A short helix with alanine and leucine set among acidic side chains, running into a loop rich in glycine and proline, poses a mixed problem. A binder must cover nonpolar surface while accommodating the carboxylates and exposed backbone beside it. Here that site belonged to a ribonuclease from Mycobacteriaceae, and the binder was an antibody Fv.

Target sequence: MRMLMATALMCGLIVGCTPAGECSLAKLPPEVAATVDLIEAGGPFPHPRNDGTTFGNYEGRLPAHERGYYREYTVPTPGLRHRGTRRIVAGGDPPDFYYTDDHYESFCQIGIA

Starting design: VH: QVQLQQSGSEMARPGASVKLPCKASGDIGSTPTLHWVKQRHGHGPEWIGNIVAVLGFYNYAEKFKNKVTLTVDRSSRTVYMHLSRLTSEDSAVYYCTRPPRYRPFAYWGQGTSLTVSS VL: DILMTQTPLSLPVSLGDQASISCRSSQNLLRNNGNDSLEWYLQRPGQSPKLLIYKASRRASGVPDRFSGSGSGTDFTLKISRVEAEDLGIYYCFQNVGSPFTFGGGTKLEIK

A model of the two together, with the target as the first chain:
């Protein structure tokens, strides 16, 4: 009843386990919503060399999928001249959106409804 | 019920400038990305550019970058398209539009018909 | 710029006919997320364009199932299984993969 049970409760069996780190778009910085809009519009993006590139999910923090399923996008931080630590990872069709403000160390799934 | 409100008709003389509004209203959610499209009579549409004001980010097709300036009044949720040094080639219908979200529908204004004549 | 070429330029039909419209792009429209960023619009006389199909094959809300989109990469097709009077107008394909975003030249669907 090892890590596989805990993983199944976190990933596949939602009844006894809420998805960890769900977040409301209305409570996130406004740059997050603007970045979601850009992703849905297909750009153009503020950091074209980085935005839309593959996110590998090597640490398994997001649900497992084939290579190329997840794409990462910069969420600009006001006042920074560099990309900062805010990102959206998007995958699927329609896409699920995952937000990080700590450079992929943790995510919350954006509730868009 | 999302609406993009544009003025109906605008008249201008060659060499002048004009400012075309697009006001977003209804249950549109957070700050939208708005795009602009030009359509001359008898021609297909052309993408002009878009505005993402919250990111300080404006994009223009190369053809339009010296003709068009986009500005926003966030308090009124209105985007303005400024056209400068008007010629008869600027006579067209100008649409503002919001591209599809992952929900499968798009919102278009009804268009502003601009006539540039002496 | 990505060139979008539509054929035919004019498509005369009788009501009830099947119609097929082709769109070819000068570059691959397949995004890294596995979706083709190809849309179809109908513009009826005196109206703004109306979204019919997005992501090459997905019908927009309220679009009848007689409309279908297919294709991938550089070759795309819009089909109308039985043309009705409300389907008349000019059809445009559109790409949003590369800036500037571009439309096809249009296909006019009209009665014989």
């Amino acid at each position: 009843m090892r890590m596989l049970m805990a993983t199944a409760l976190m990933c596949g069996l939602i009844v006894g386990c809420t998805p960890a780190g769900e977040c409301s778009l209305a409570k996130l910085p406004p740059e997050v919503a603007a970045t979601v809009d850009l992703i849905e519009a297909g750009g153009p993006f503020p950091h074209p060399r980085n935005d839309g590139t593959t996110f590998g999910n090597y640490e398994g923090r997001l649900p497992a999928h084939e290579r190329g399923y997840y794409r990462e996008y910069t969420v600009p931080t006001p006042g920074l001249r560099h990309r900062g630590t805010r990102r959206i990872v998007a995958g699927g069709d329609p896409p699920d959106f995952y937000y990080t403000d700590d450079h992929y160390e943790s995510f919350c799934q954006i509730g868009i409804a | 019920q999302v609406q993009l409100q544009q003025s109906g008709s605008e008249m201008a003389r060659p060499g002048a400038s004009v400012k075309l509004p697009c006001k977003a209203s209804g249950d549109i959610g957070s700050t939208p990305t708005l795009h602009w499209v030009k359509q001359r009579h008898g021609h297909g549409p052309e993408w002009i550019g878009n505005i993402v004001a919250v990111l300080g980010f404006y994009n223009y097709a190369e053809k339009f970058k010296n003709k068009v300036t986009l500005t926003v009044d966030r308090s009124s949720r209105t985007v303005y398209m400024h056209l400068s040094r008007l010629t008869s080639e600027d006579s067209a219908v100008y649409y503002c539009t919001r591209p599809p979200r992952y929900r499968p529908f798009a919102y278009w204004g009804q268009g502003t018909s601009l006539t540039v004549s002496s | 710029d990505i060139l979008m070429t539509q054929t035919p330029l004019s498509l005369p039909v009788s009501l009830g006919d099947q119609a097929s419209i082709s769109c070819r792009s000068s570059q691959n429209l397949l995004r890294n997320n596995g979706n083709d960023s190809l849309e179809w619009y109908l513009q009826r006389p005196g109206q703004s364009p109306k979204l019919l199909i997005y992501k090459a094959s997905r019908r927009a809300s309220g679009v009848p199932d007689r409309f279908s989109g297919s294709g991938s990469g550089t070759d795309f097709t819009l089909k109308i299984s039985r043309v009705e009077a409300e389907d008349l107008g000019i059809y445009y394909c559109f790409q949003n993969v590369g800036s500037p975003f571009t439309f096809g030249g249009g296909t006019k669907l009209e009665i014989k």

All structures and effects on binding were computed with a model, not measured. The prefixes H: and L: mark the antibody's heavy and light chains, and target residues have none. Numbering runs sequentially along each chain. Each trial mutated the incumbent, the best design so far, and was compared with it.

## Trial 1: A proline in CDR-H1

H:P32I replaced a proline that grazed D37. The ranking was essentially unchanged, and the incumbent stayed. Isoleucine made no lasting contact, while neighbouring H:T31 gained packing on A33 and A34 and a hydrogen bond to D37, with no evident net benefit.

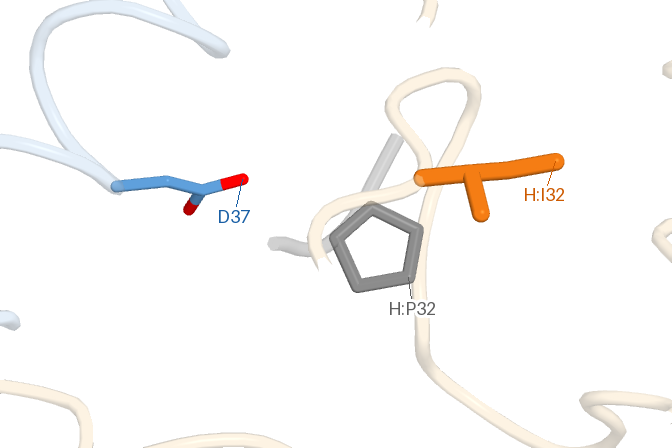
H:P32I near D37, with the old side chain gray, the new one orange and target residues blue. Here and below, any dashes link polar atoms that lie close in one sampled model; the text follows the consensus of the predictions, so the two can differ.

## Trial 2: Hydroxyl to amide

H:T33N changed a threonine lightly touching D37 and L38 on the helix. This design ranked better and became the incumbent. Asparagine brushed L38, A41 and G43. Its amide may have suited the helix end, though such faint contacts explained little.

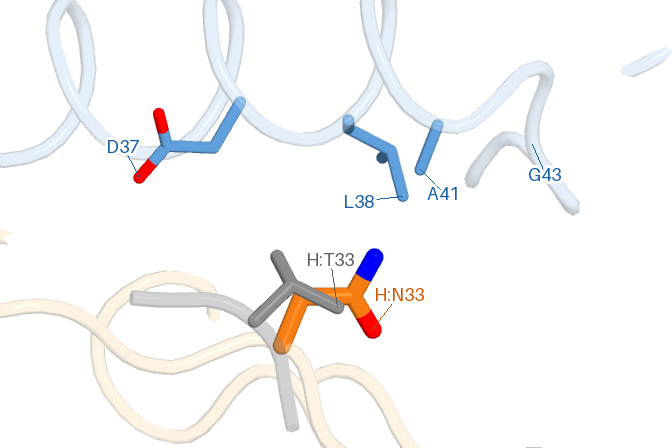
H:T33N beside D37, L38, A41 and G43.

## Trial 3: Exchanging cations

H:R101K altered the CDR-H3 arginine that formed salt bridges with D37 and E40. Predicted binding hardly moved, and the mutation was set aside. Lysine bridged and packed against E40, suggesting that either cation could serve at this acidic patch.

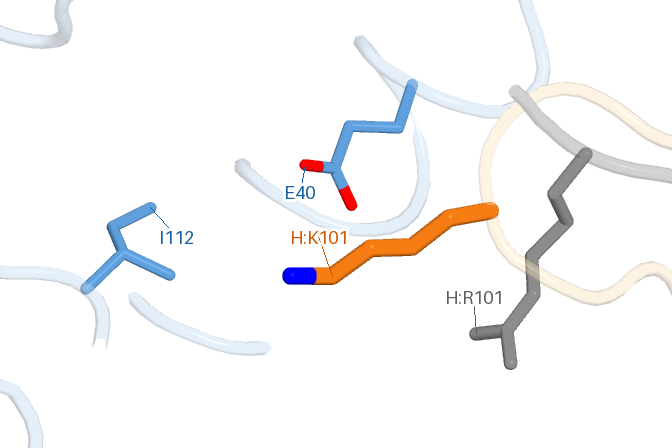
H:R101K with E40 and I112, the old binder superposed on the new pose.

## Trial 4: Relocating a charge

H:N33K and H:R101Y replaced the asparagine brushing L38, A41 and G43 and the arginine paired with D37 and E40. The pair ranked far worse and was discarded. No reliable binding pose emerged, so contacts could not explain the result. Losing the cation or crowding the helix with lysine were possible causes.

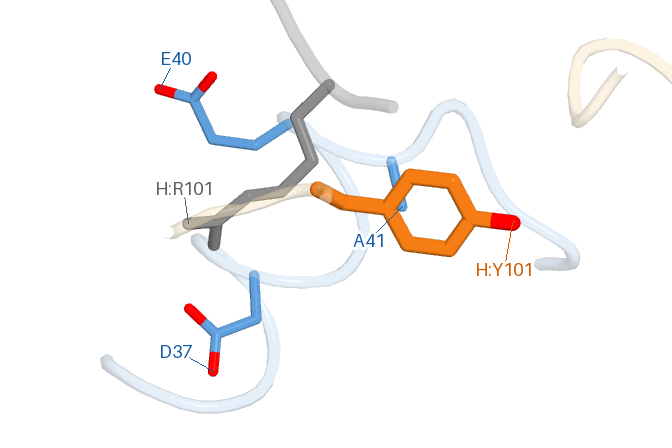
H:R101Y with D37, E40 and A41.

## Trial 5: Light-chain arginines

L:R31I removed an arginine that lay against G42 and hydrogen-bonded to its backbone, and L:R58Q removed one salt-bridged to D93. The design ranked level with the incumbent, which was retained. Neither replacement held a contact. Perhaps the original interactions barely repaid the cost of shedding water.

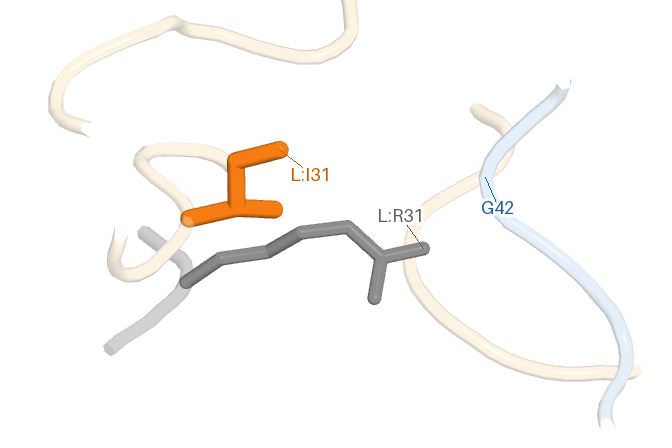
L:R31I near G42.

## Trial 6: An aromatic ring in CDR-L3

L:F101W enlarged a ring resting on G43 and P44. The mutation was predicted to improve binding and was carried forward. Tryptophan kept the same partners. Its broader face probably covered the exposed glycine backbone and proline ring more fully.

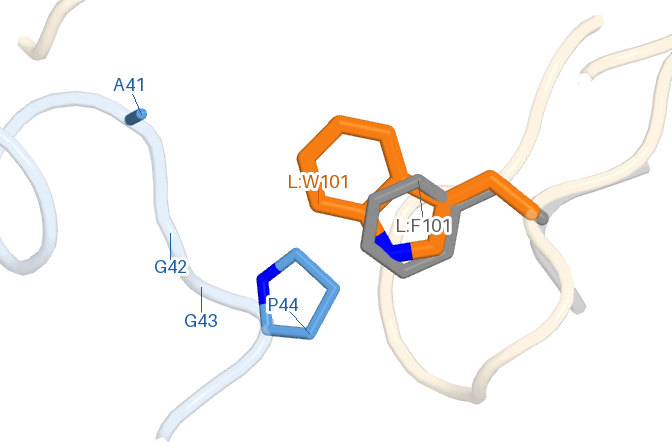
L:F101W beside A41, G42, G43 and P44.

## Trial 7: Nonpolar bulk along the helix

H:N33L replaced the asparagine skimming L38 and A41, while H:L55F enlarged a CDR-H2 leucine packed against E31, A34 and P76. Together they ranked far worse and were dropped. H:L33 packed on D37 and L38, H:F55 added T35 and L38, and H:R101 lost its salt bridge to E40. The added bulk may have disturbed the fit along the helix.

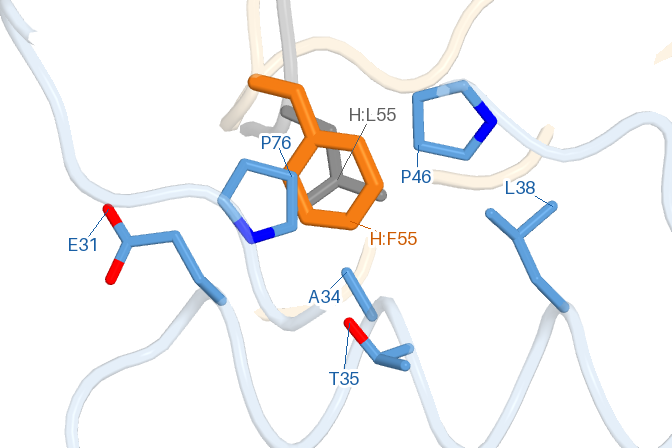
H:L55F among E31, A34, T35, L38, P46 and P76.

## Trial 8: Charges in CDR-H2 and CDR-H3

H:G56D changed a glycine without stable target contact, and H:R101K again replaced the arginine bridging D37 and E40. The combination ranked better, and both were kept. H:D56 stayed clear of the target, H:K101 bridged D37 and packed on E40, and H:T31 settled against P30 and A34. Since lysine alone had been neutral in an earlier background, the aspartate or the pairing may have helped indirectly.

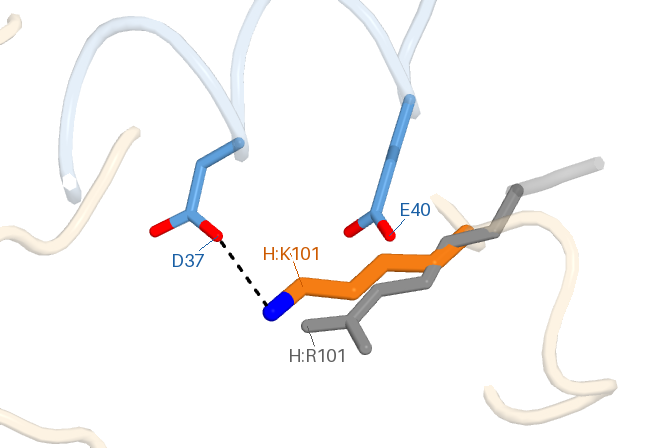
H:R101K with D37 and E40.

## Trial 9: The first loop of each chain

H:I28N, H:S30D and H:P32I came with L:N32G. Of the old residues, H:S30 grazed P30 and L:N32 packed on R71; the others had no persistent partner. The set was predicted to improve binding and became the incumbent. The new heavy-chain residues made no steady contacts, but L:G32 formed a backbone hydrogen bond to R71. H:T31 traded P30 for D37, and H:V54 gained A34. Loop adjustment seemed plausible, with no single mutation identifiable as the cause.

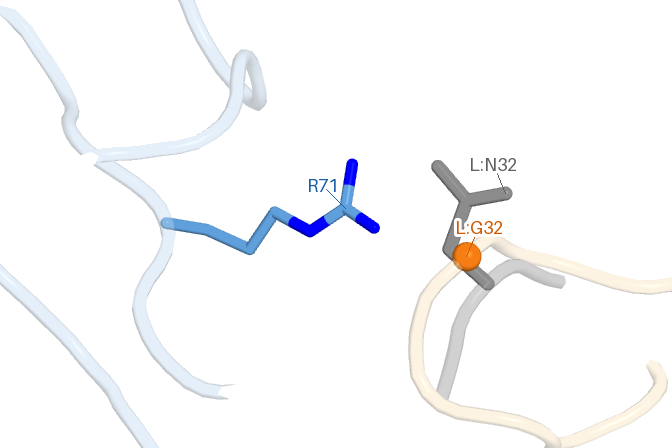
L:N32G beside R71.

## Trial 10: Outside the contact surface

H:G29F, H:A53P, H:P104A and L:V97Y all changed residues lacking stable target contacts. The design ranked better, and all were adopted. The replacements were equally detached, and packing was lost between H:T31 and D37, H:V54 and A34, and L:R31 and G42. Contacts did not explain the gain; changing glycine and proline positions may have altered loop shape.

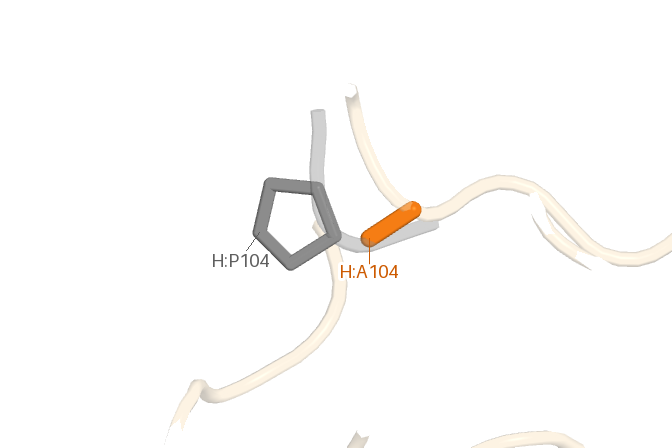
H:P104A, with no target residue near enough to draw.

## Trial 11: The third loop of each chain

H:P100K and L:S99D put charges at positions that had not engaged the target. Predicted binding improved, making this the incumbent. H:K100 found no partner and L:D99 only grazed P44, but H:K101 gained a backbone-to-backbone hydrogen bond with A41. Removing proline may have freed the adjacent backbone, although the mutations were not tested separately.

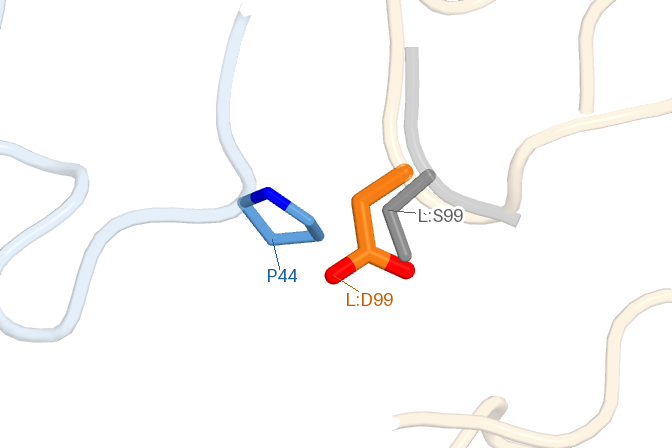
L:S99D near P44.

## Trial 12: Opposite a target arginine

L:G32R replaced a glycine in marginal contact with R71. The ranking held steady, and glycine stayed. The new arginine packed against R71, where repulsion between like charges may have offset the added contact.

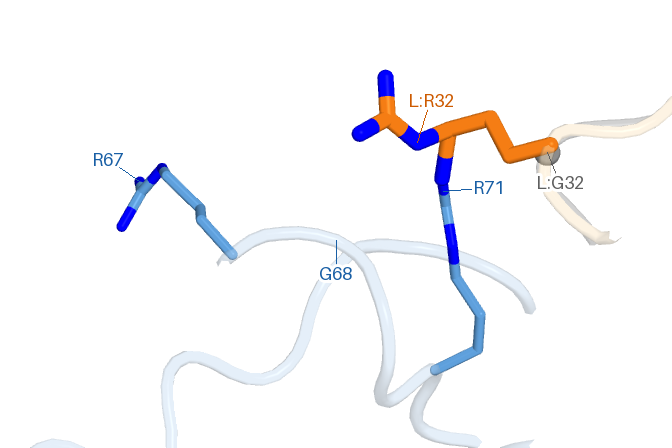
L:G32R with R67, G68 and R71.

## Trial 13: Across the heavy-chain loops

H:N33S, H:V54M, H:P99I and H:K101E were combined. Previously H:N33 grazed L38, H:V54 packed on P30 and E31, H:P99 rested on A41, and H:K101 bonded to the A41 backbone. The result ranked far worse and was rejected. Serine and isoleucine kept the old partners and methionine added A34, but glutamate lost contact. H:R103 came against E40 and A41, while L:R31 lost its bond to G42. Repulsion from D37 and E40 was a plausible contributor, though not an isolated one.

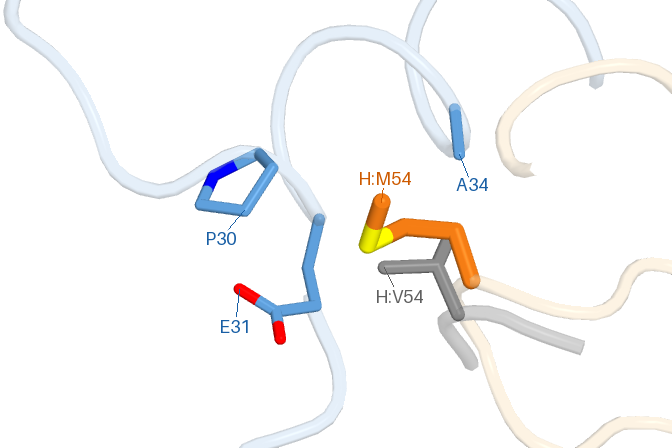
H:V54M beside P30, E31 and A34.

## Trial 14: A ring and a cation

H:V54F enlarged the valine on P30 and E31, and L:N35R replaced an asparagine hydrogen-bonded to D93. These mutations were predicted to impair binding and were not kept. Phenylalanine reached no new partner, while arginine packed on D93 and formed a salt bridge. The ring may have fitted poorly, or another cation may have been excessive where L:K55 and L:R58 already met D93.

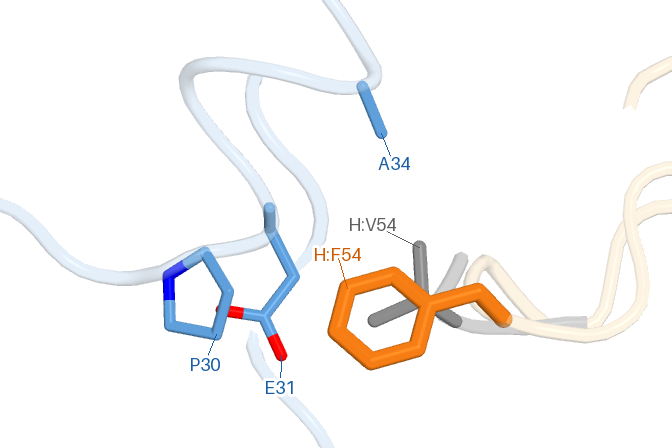
H:V54F beside P30, E31 and A34.

## Trial 15: At the start of the helix

H:T31K changed a threonine lying on P30 and A34, and H:V54H changed the valine on P30 and E31. The design ranked far worse, leaving the incumbent in place. Lysine kept A34 and bridged D37 but lost P30, while histidine retained only P30. The salt bridge apparently could not make up for disrupted packing.

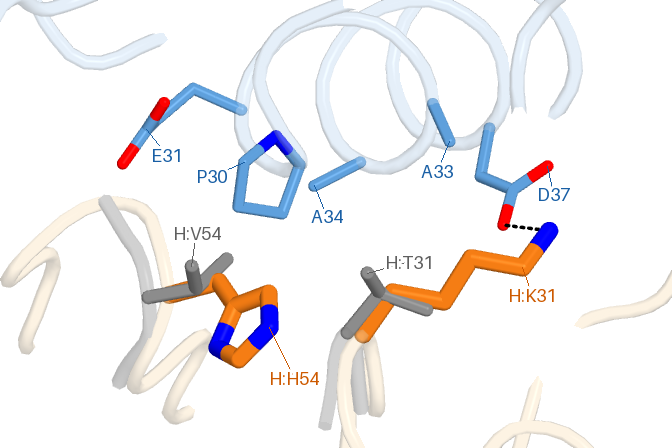
H:T31K and H:V54H with P30, E31, A33, A34 and D37.

## Trial 16: Glycines and phenylalanines

H:N33G and H:L55F came with L:N35G and L:R58F. H:N33 had brushed L38, H:L55 had covered E31, A34, L38 and P76, and both light-chain residues had bonded to D93. The set was predicted to impair binding greatly and was discarded. H:F55 again added T35, H:G33 and L:F58 held no contact, and L:G35 merely skimmed D93. Crowding at the helix and weakened pairing with D93 could both have contributed.

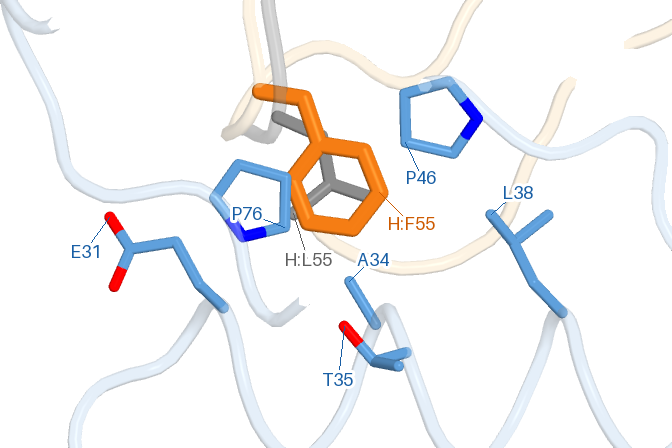
H:L55F among E31, A34, T35, L38, P46 and P76.

## What the predictions favored

The best design was that of trial 11, which ranked far better than the start.

Final design: VH: QVQLQQSGSEMARPGASVKLPCKASGDNFDTINLHWVKQRHGHGPEWIGNIVPVLDFYNYAEKFKNKVTLTVDRSSRTVYMHLSRLTSEDSAVYYCTRPKKYRAFAYWGQGTSLTVSS VL: DILMTQTPLSLPVSLGDQASISCRSSQNLLRGNGNDSLEWYLQRPGQSPKLLIYKASRRASGVPDRFSGSGSGTDFTLKISRVEAEDLGIYYCFQNYGDPWTFGGGTKLEIK

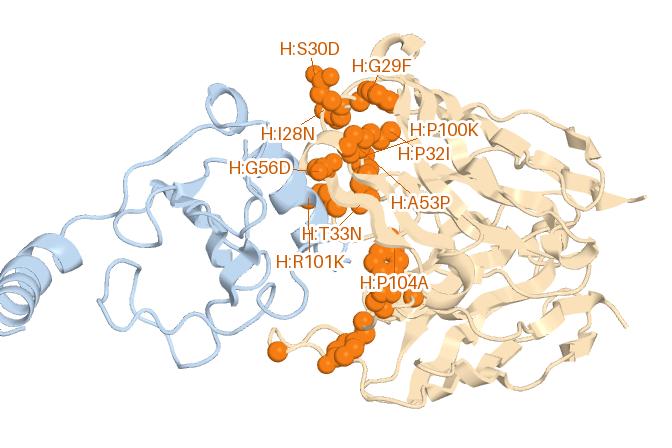
The final complex, with the target pale blue, the binder pale orange and side chains differing from the start as orange spheres.

Along the helix, the predictions favored compact packing residues: H:T31 and H:V54 near P30, H:L55 across A34 and L38, and H:P99 on A41. Aromatic faces covered the following loop, with H:F57 on P44 to P46, H:W47 on P44 and L:W101 on G43 and P44. That light-chain tryptophan and asparagine at H:33 were the only gains isolated as single mutations. The rest came in groups, largely outside direct contact.

At the helix end, H:Y102 lay on E40, and either lysine or arginine suited H:101. Hydrogen bonds reached the target backbone from L:N96, L:R31 and the H:K101 main chain. L:N35, L:K55 and L:R58 supplied polar partners for D93, although L:R31 and L:R58 had been replaceable together in an earlier design.

The predictions disfavored larger residues at H:54 and H:55, replacing H:N33, and removing the positive charge at H:101, though each warning rested on combined mutations. Extra contacts or salt bridges did not reliably improve predicted binding.